Shaping a minibinder against a CHAP domain-containing protein

The starting design is a 72-residue minibinder that lays its first two helices against its target, a CHAP domain-containing protein from Actinomycetes.

Target: MQVASPGDGTAQGAIEWFQARIGDTSYQGLCEKAVENAWGTTGVWPSAIAHWKGAVRAGKAHTDGSTPPKGAFVYWDISRYGHVGIADGKGGFYATSVNGAIGHANSLSYFDNYLGWSDPQVPAS

Starting binder: LTDEQKQEVAETVAYMAGQVDPSLSKAEQQRIMLKAAEMIVELVLPDTVKDPAERQEYRDYFAELIRARYNQ

The two are predicted to dock like this:
């Protein structure tokens, strides 16, 4: 097990944040909040689709079919508010709504209408 | 706005409110919600609402509902 601090602003910390919460139902309907908390931020984006649009506008979105690196945001157009997760770096992801809770899926095709991935947008200075 | 558009805004306000920390002051919750609504209008809405005047109607209605929610 690789040691990192959940929510510490690193890709590994984001992964461990989700791993510690597999089965947690309190984030259902709050997918954007979950991915932001995993990266150690709060209240940046009002929804997954707003986050995706912001990434596109900032030139950080990738729609070329490439494998998302570990910790990248991955997005789907599957609800009015979109859906978002954290890439595991191996073609899968962590997100809410995986069997009704925070979970891990081995393929981005677990959800329909995959949009792409973005570089992490953790505030930096 | 039509009745359907107003219902869509009301549902979006409810969705966003569920993500805001309820222990914050009403003023802080309102500020966060107004910022969130501006992001929806600026980033999301242009894909489906092309008319800037109609987008302004959405902005005004978002603000109306958010202010009503937190000004108690």
């Amino acid at each position: 097990m690789q040691v990192a601090s959940p929510g510490d602003g690193t890709a590994q910390g984001a992964i461990e944040w989700f791993q510690a919460r597999i089965g947690d139902t309190s984030y259902q309907g709050l997918c954007e909040k979950a991915v932001e908390n995993a990266w150690g931020t709060t209240g940046v984006w009002p929804s997954a689709i707003a986050h995706w649009k912001g990434a596109v506008r900032a030139g950080k979105a990738h729609t070329d079919g490439s494998t998302p690196p570990k910790g990248a945001f991955v997005y789907w157009d599957i609800s009015r508010y979109g859906h978002v997760g954290i890439a595991d770096g191996k073609g899968g992801f962590y997100a809410t709504s995986v069997n009704g809770a925070i979970g891990h899926a081995n393929s981005l095709s677990y959800f329909d209408n995959y949009l792409g991935w973005s570089d992490p947008q953790v505030p930096a200075s | 706005l039509t009745d359907e558009q107003k219902q869509e805004v009301a549902e979006t306000v409810a969705y966003m409110a569920g993500q805001v920390d309820p222990s914050l002051s009403k003023a802080e919750q309102q500020r966060i919600m107004l910022k969130a609504a501006e992001m929806i209008v600026e980033l999301v809405l242009p894909d489906t609402v092309k008319d800037p005047a109609e987008r302004q109607e959405y902005r005004d209605y978002f603000a109306e509902l958010i202010r009503a929610r937190y000004n108690q």

The binder's Met16, Ala36, Met39 and Ile40 gather around target Pro46, while its Glu11 and Asp47 form salt bridges with target Arg80 and Lys53. Every structure and outcome here comes from computation, not measurement. Each mutant is compared with the parent, the best design so far, and only swaps from an improved mutant carry forward.

Does Q19F bind more tightly or more loosely than the parent? Far more loosely, by prediction. Gln19, on the binder's first helix, touches target Leu30 and hydrogen-bonds to the Pro46 backbone. Phenylalanine cannot make that bond, which may explain why no reliable pose emerges.

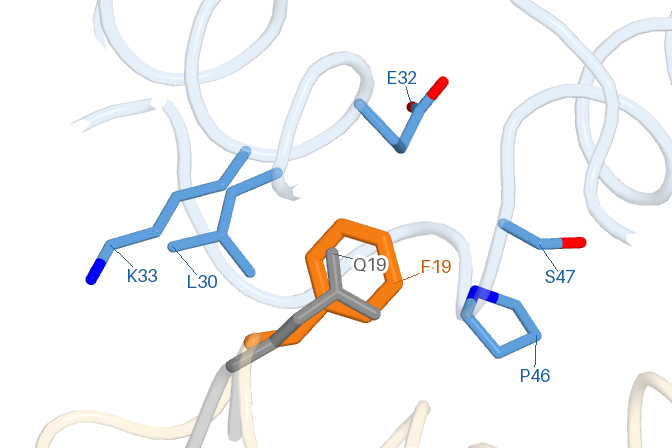
Q19F, old side chain gray and new orange, with target Leu30, Lys33 and Pro46 in blue. The close-ups each come from a single predicted structure, whose polar contacts are dashed; the text counts only contacts that most of the models share.

Is A36V a downgrade? Yes, a large predicted one. Ala36, on the binder's second helix, rests against target Pro46, whereas the mutant has no dependable placement. Valine branches right beside the backbone, perhaps an awkward shape for this helical site.

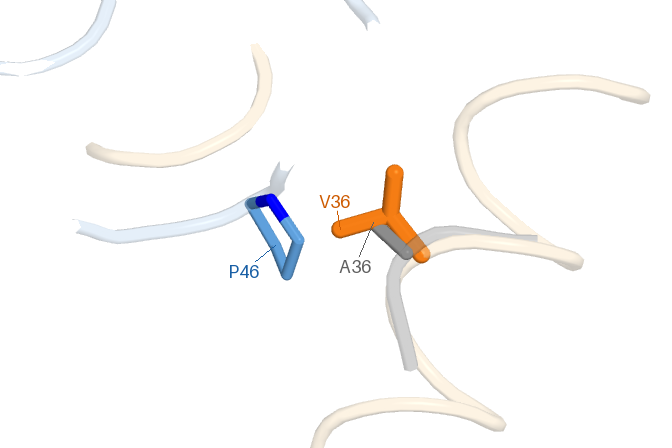
A36V beside target Pro46.

Should we expect T12H to change binding? No, it should stay about intact. Binder Thr12 only grazes target Arg80 and Tyr81, while histidine settles against Tyr81. Binder Val44 also gains target Lys53, but binder Met16 loses Pro46, so the changes may cancel.

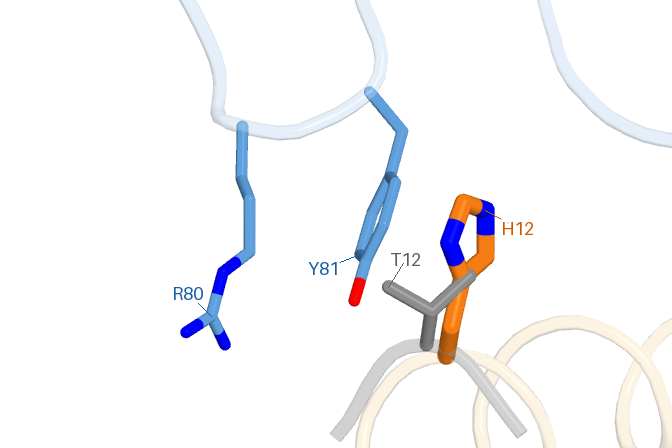
T12H with target Arg80 and Tyr81.

How does L43I rate? Neutral, most likely. This second-helix position keeps target Trp45 and trades Arg57 for Lys53, suggesting that either hydrophobic side chain serves.

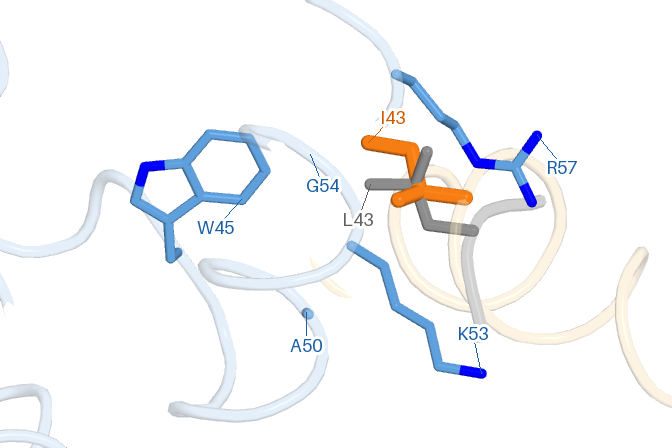
L43I with target Trp45, Lys53 and Arg57.

Is it true that E8P, E11V and V44L together favor binding? No, predicted binding is far worse. In the parent, Glu8 skims target Arg80, Glu11 pairs with it, and Val44 meets target Ile49 and Ala50. The mutant's pose is uncertain, and helix strain, lost charge or crowding could each contribute.

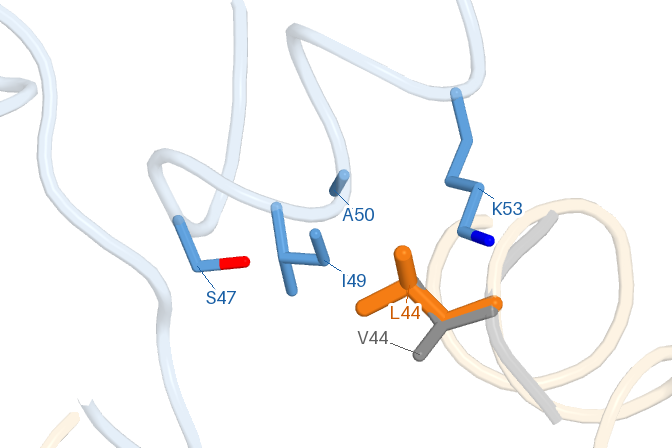
V44L laid onto the parent's pose, near target Ile49 and Ala50.

Does I40W tighten or loosen binding? Neither, in the prediction. Binder Ile40 touches target Pro46, while the larger tryptophan reaches Tyr81 instead, apparently an even trade.

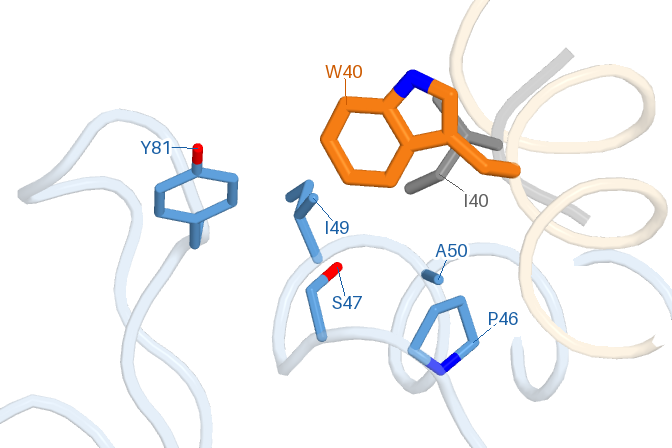
I40W with target Pro46 and Tyr81.

Should G18I, Q19R and L43S together count as a downgrade? Yes, modelled binding weakens. The swaps disturb binder Gly18 near target Leu30, Gln19 with its bond to target Pro46, and Leu43 against target Trp45 and Arg57. No trustworthy pose results, and no single swap can take the blame.

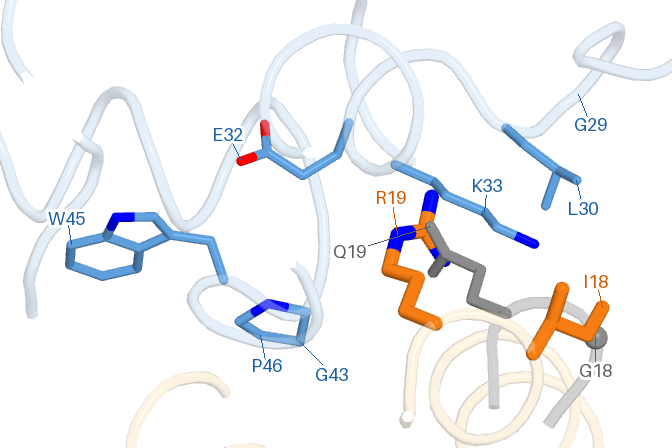
Q19R and G18I with target Leu30, Lys33 and Pro46.

Will L43Q leave binding intact? No, expect a change for the worse. Binder Leu43 lies against target Trp45 and Arg57, while the mutant finds no clear placement. Since isoleucine is tolerated, glutamine's polarity is the likely problem.

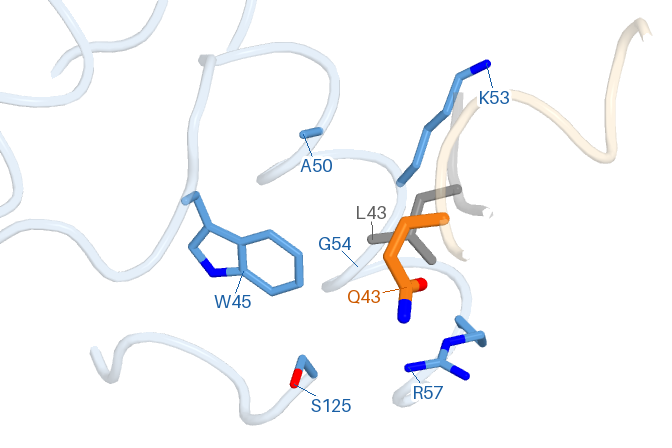
L43Q with target Trp45 and Arg57.

How would you rate G18P? Neutral, by prediction. Binder Gly18 brushes target Leu30, and proline merely brushes Lys33. Proline often disrupts helices, but this spot in the first helix seems to tolerate it.

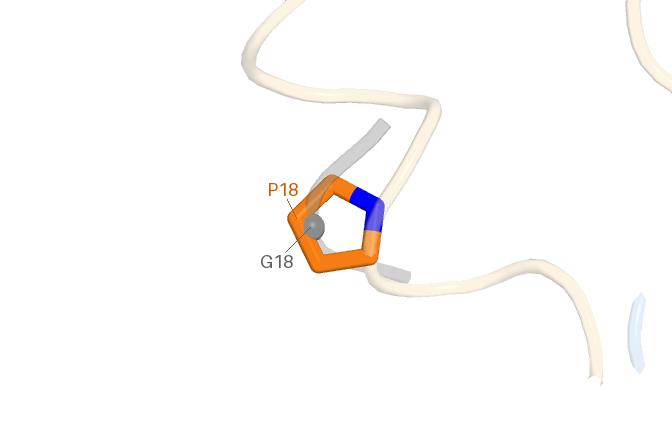
G18P, with no target residue close enough to draw.

True or false: V44F favors binding? False; it is predicted to disfavor it strongly. Binder Val44 fits against Ile49 and Ala50 on a target helix, and the mutant cannot be placed with confidence. The ring may simply be too large.

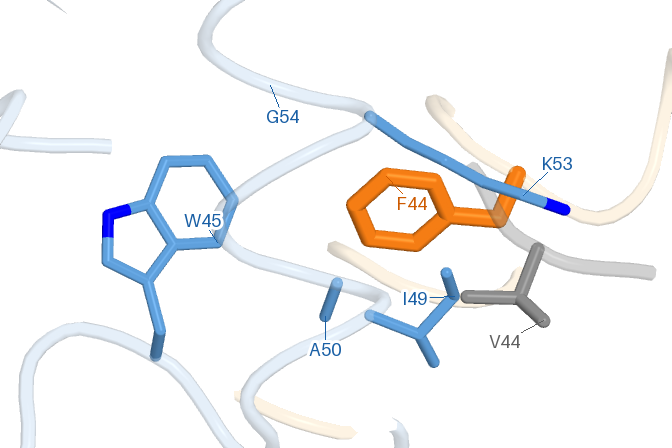
V44F with target Ile49 and Ala50.

Is D47E a tighter or looser binder? Neither; it is expected to bind about as well. Both acidic side chains form a salt bridge with target Lys53, so the extra length seems unimportant.

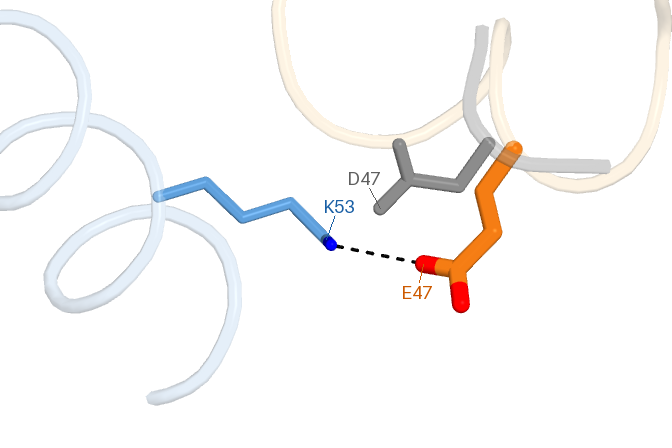
D47E beside target Lys53.

Would A36L be a downgrade? No, a large predicted upgrade, and the new parent. Where alanine meets only target Pro46, leucine also reaches Trp45. Binder Gly18 and Gln19 gain backbone hydrogen bonds to target Lys33 and Thr42, respectively. Leucine is longer than valine and branches farther out, which may let it fill the space without crowding its own helix.

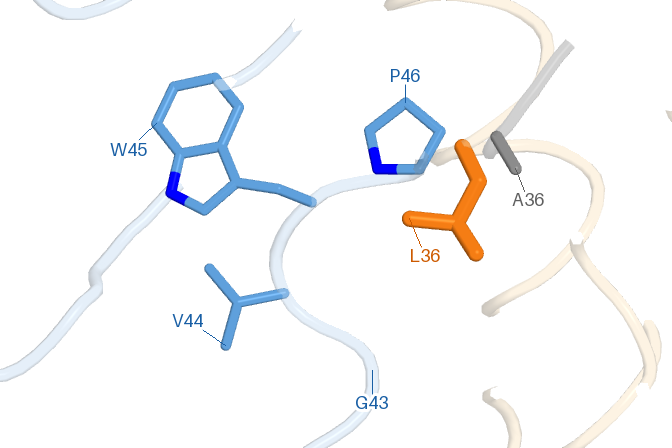
A36L with target Trp45 and Pro46.

Should M39Q change binding? Yes, for the better in the prediction, so it carries forward. Like binder Met39, glutamine lies against target Trp45 and Pro46, but its amide adds a hydrogen bond to the target's Val44 backbone, a plausible source of the gain.

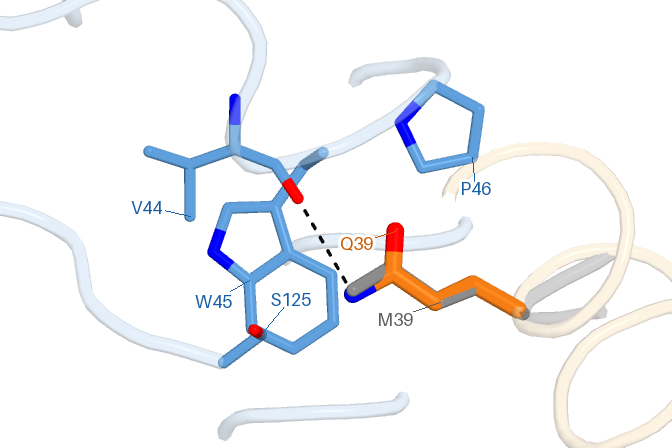
M39Q with target Val44, Trp45 and Pro46.

How do E11L, Q19H and D47L rate together? Very harmful, most likely. The leucines give up the salt bridges to target Arg80 and Lys53. Binder His19 touches target Leu30, Glu32 and Lys33 but loses the bonds to Thr42 and Pro46. A new bridge from binder Glu42 to target Arg57 apparently cannot compensate.

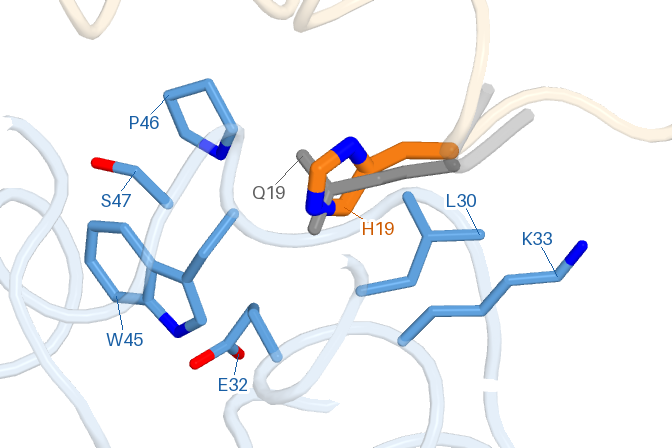
Q19H with target Leu30, Glu32 and Lys33.

Is it true that A37F, E38D and A53E help? No, computed binding is far worse, with no convincing pose. None of these positions, in the binder's second and third helices, steadily touches the target in the parent, so contacts do not explain the loss.

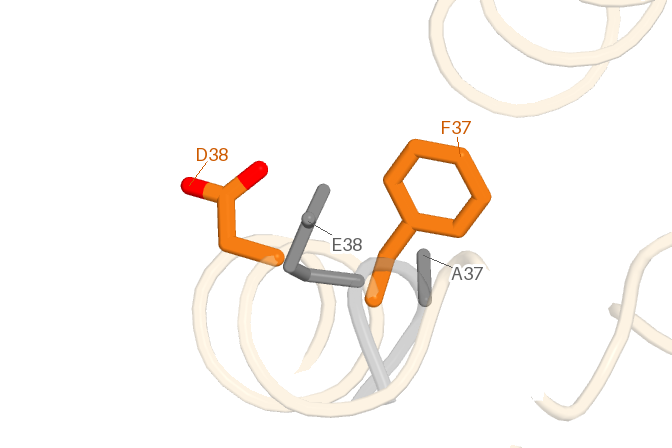
A37F and E38D, with no target residue near enough to show.

Do T12H, G18A and K35R together bind more tightly or more loosely? More tightly, by prediction, and all three carry forward. Binder His12 turns a glancing contact into packing against target Tyr81, and the Ala18 backbone bonds to target Lys33. Binder Arg35 trades lysine's bond to target Ser125 for bonds to the target's Gly43 and Val44 backbone. T12H alone is neutral in the starting design, but each swap's share here is unknown.

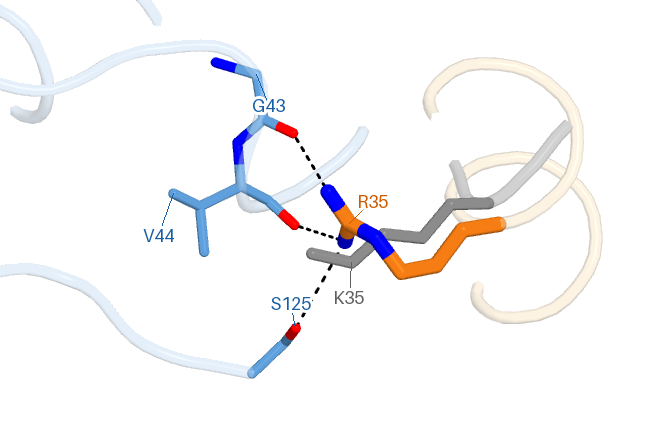
K35R with target Gly43, Val44 and Ser125.

Is E11L alone a downgrade? Yes, a predicted one. Binder Glu11 both leans on target Arg80 and pairs with its charge, while leucine makes no lasting contact. Binder Gln39 also loses a hydrogen bond to target Ser125.

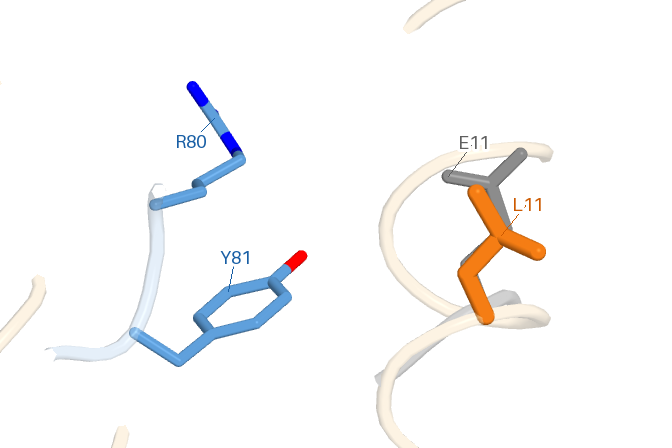
E11L with target Arg80 and Tyr81.

Does E11Q leave binding intact? No, modelled binding worsens. Glutamine still hydrogen-bonds to target Arg80, but the salt bridge and packing are gone. Since it nearly matches glutamate in shape, the charge probably matters.

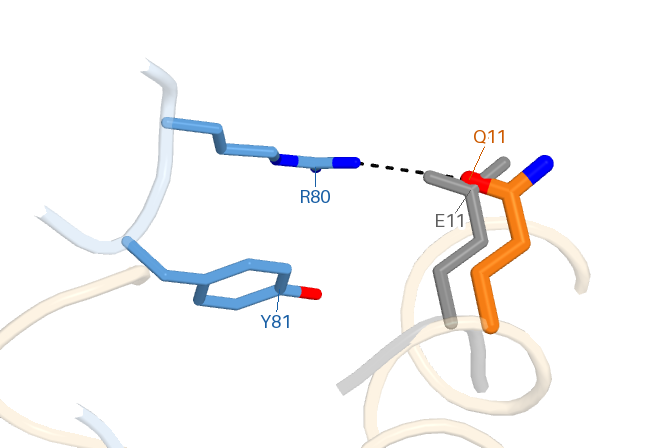
E11Q with target Arg80 and Tyr81.

How should we rate R35F? Very harmful, by prediction. Phenylalanine touches target Val44 but cannot donate arginine's hydrogen bonds to the target backbone. The binder's Gln19 also loses target Thr42, and its Gln39 loses Trp45 and Ser125, suggesting that Arg35 steadies a wider network.

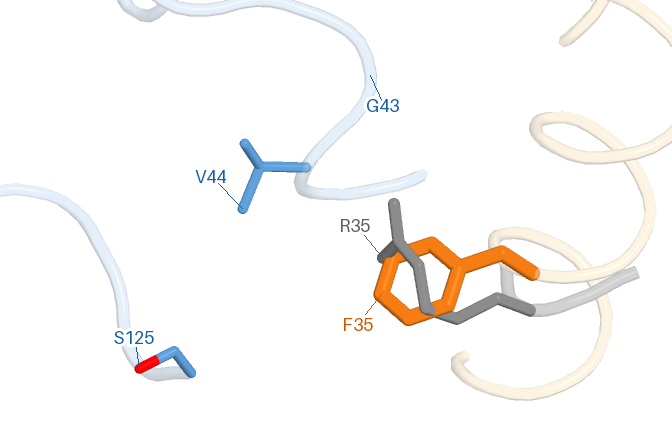
R35F with target Gly43, Val44 and Ser125.

The best design carries T12H, G18A, K35R, A36L and M39Q. It has a confidently modelled interface and is predicted to bind far better than the start.

Final binder: LTDEQKQEVAEHVAYMAAQVDPSLSKAEQQRIMLRLAEQIVELVLPDTVKDPAERQEYRDYFAELIRARYNQ

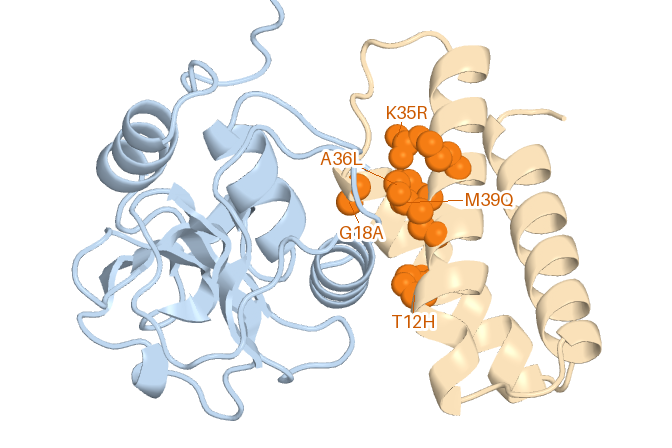
The final complex, target pale blue and binder pale orange, with side chains changed from the start as orange spheres.

The predictions favor a binder that covers target Trp45 and Pro46 and hydrogen-bonds to the loop that carries them. On the binder, that means leucine at 36, supported by Met16 and Ile40, with glutamine at 19 and 39 and arginine at 35. Binder Tyr15 and His12 cover target Tyr81. Binder position 11 favors a negative charge facing target Arg80, and either acid at 47 pairs with target Lys53.

They also favor keeping binder position 43 hydrophobic and 44 as compact as valine. The swaps to avoid are valine at 36, phenylalanine at 19, 35 or 44, glutamine at 43, and an uncharged side chain at 11.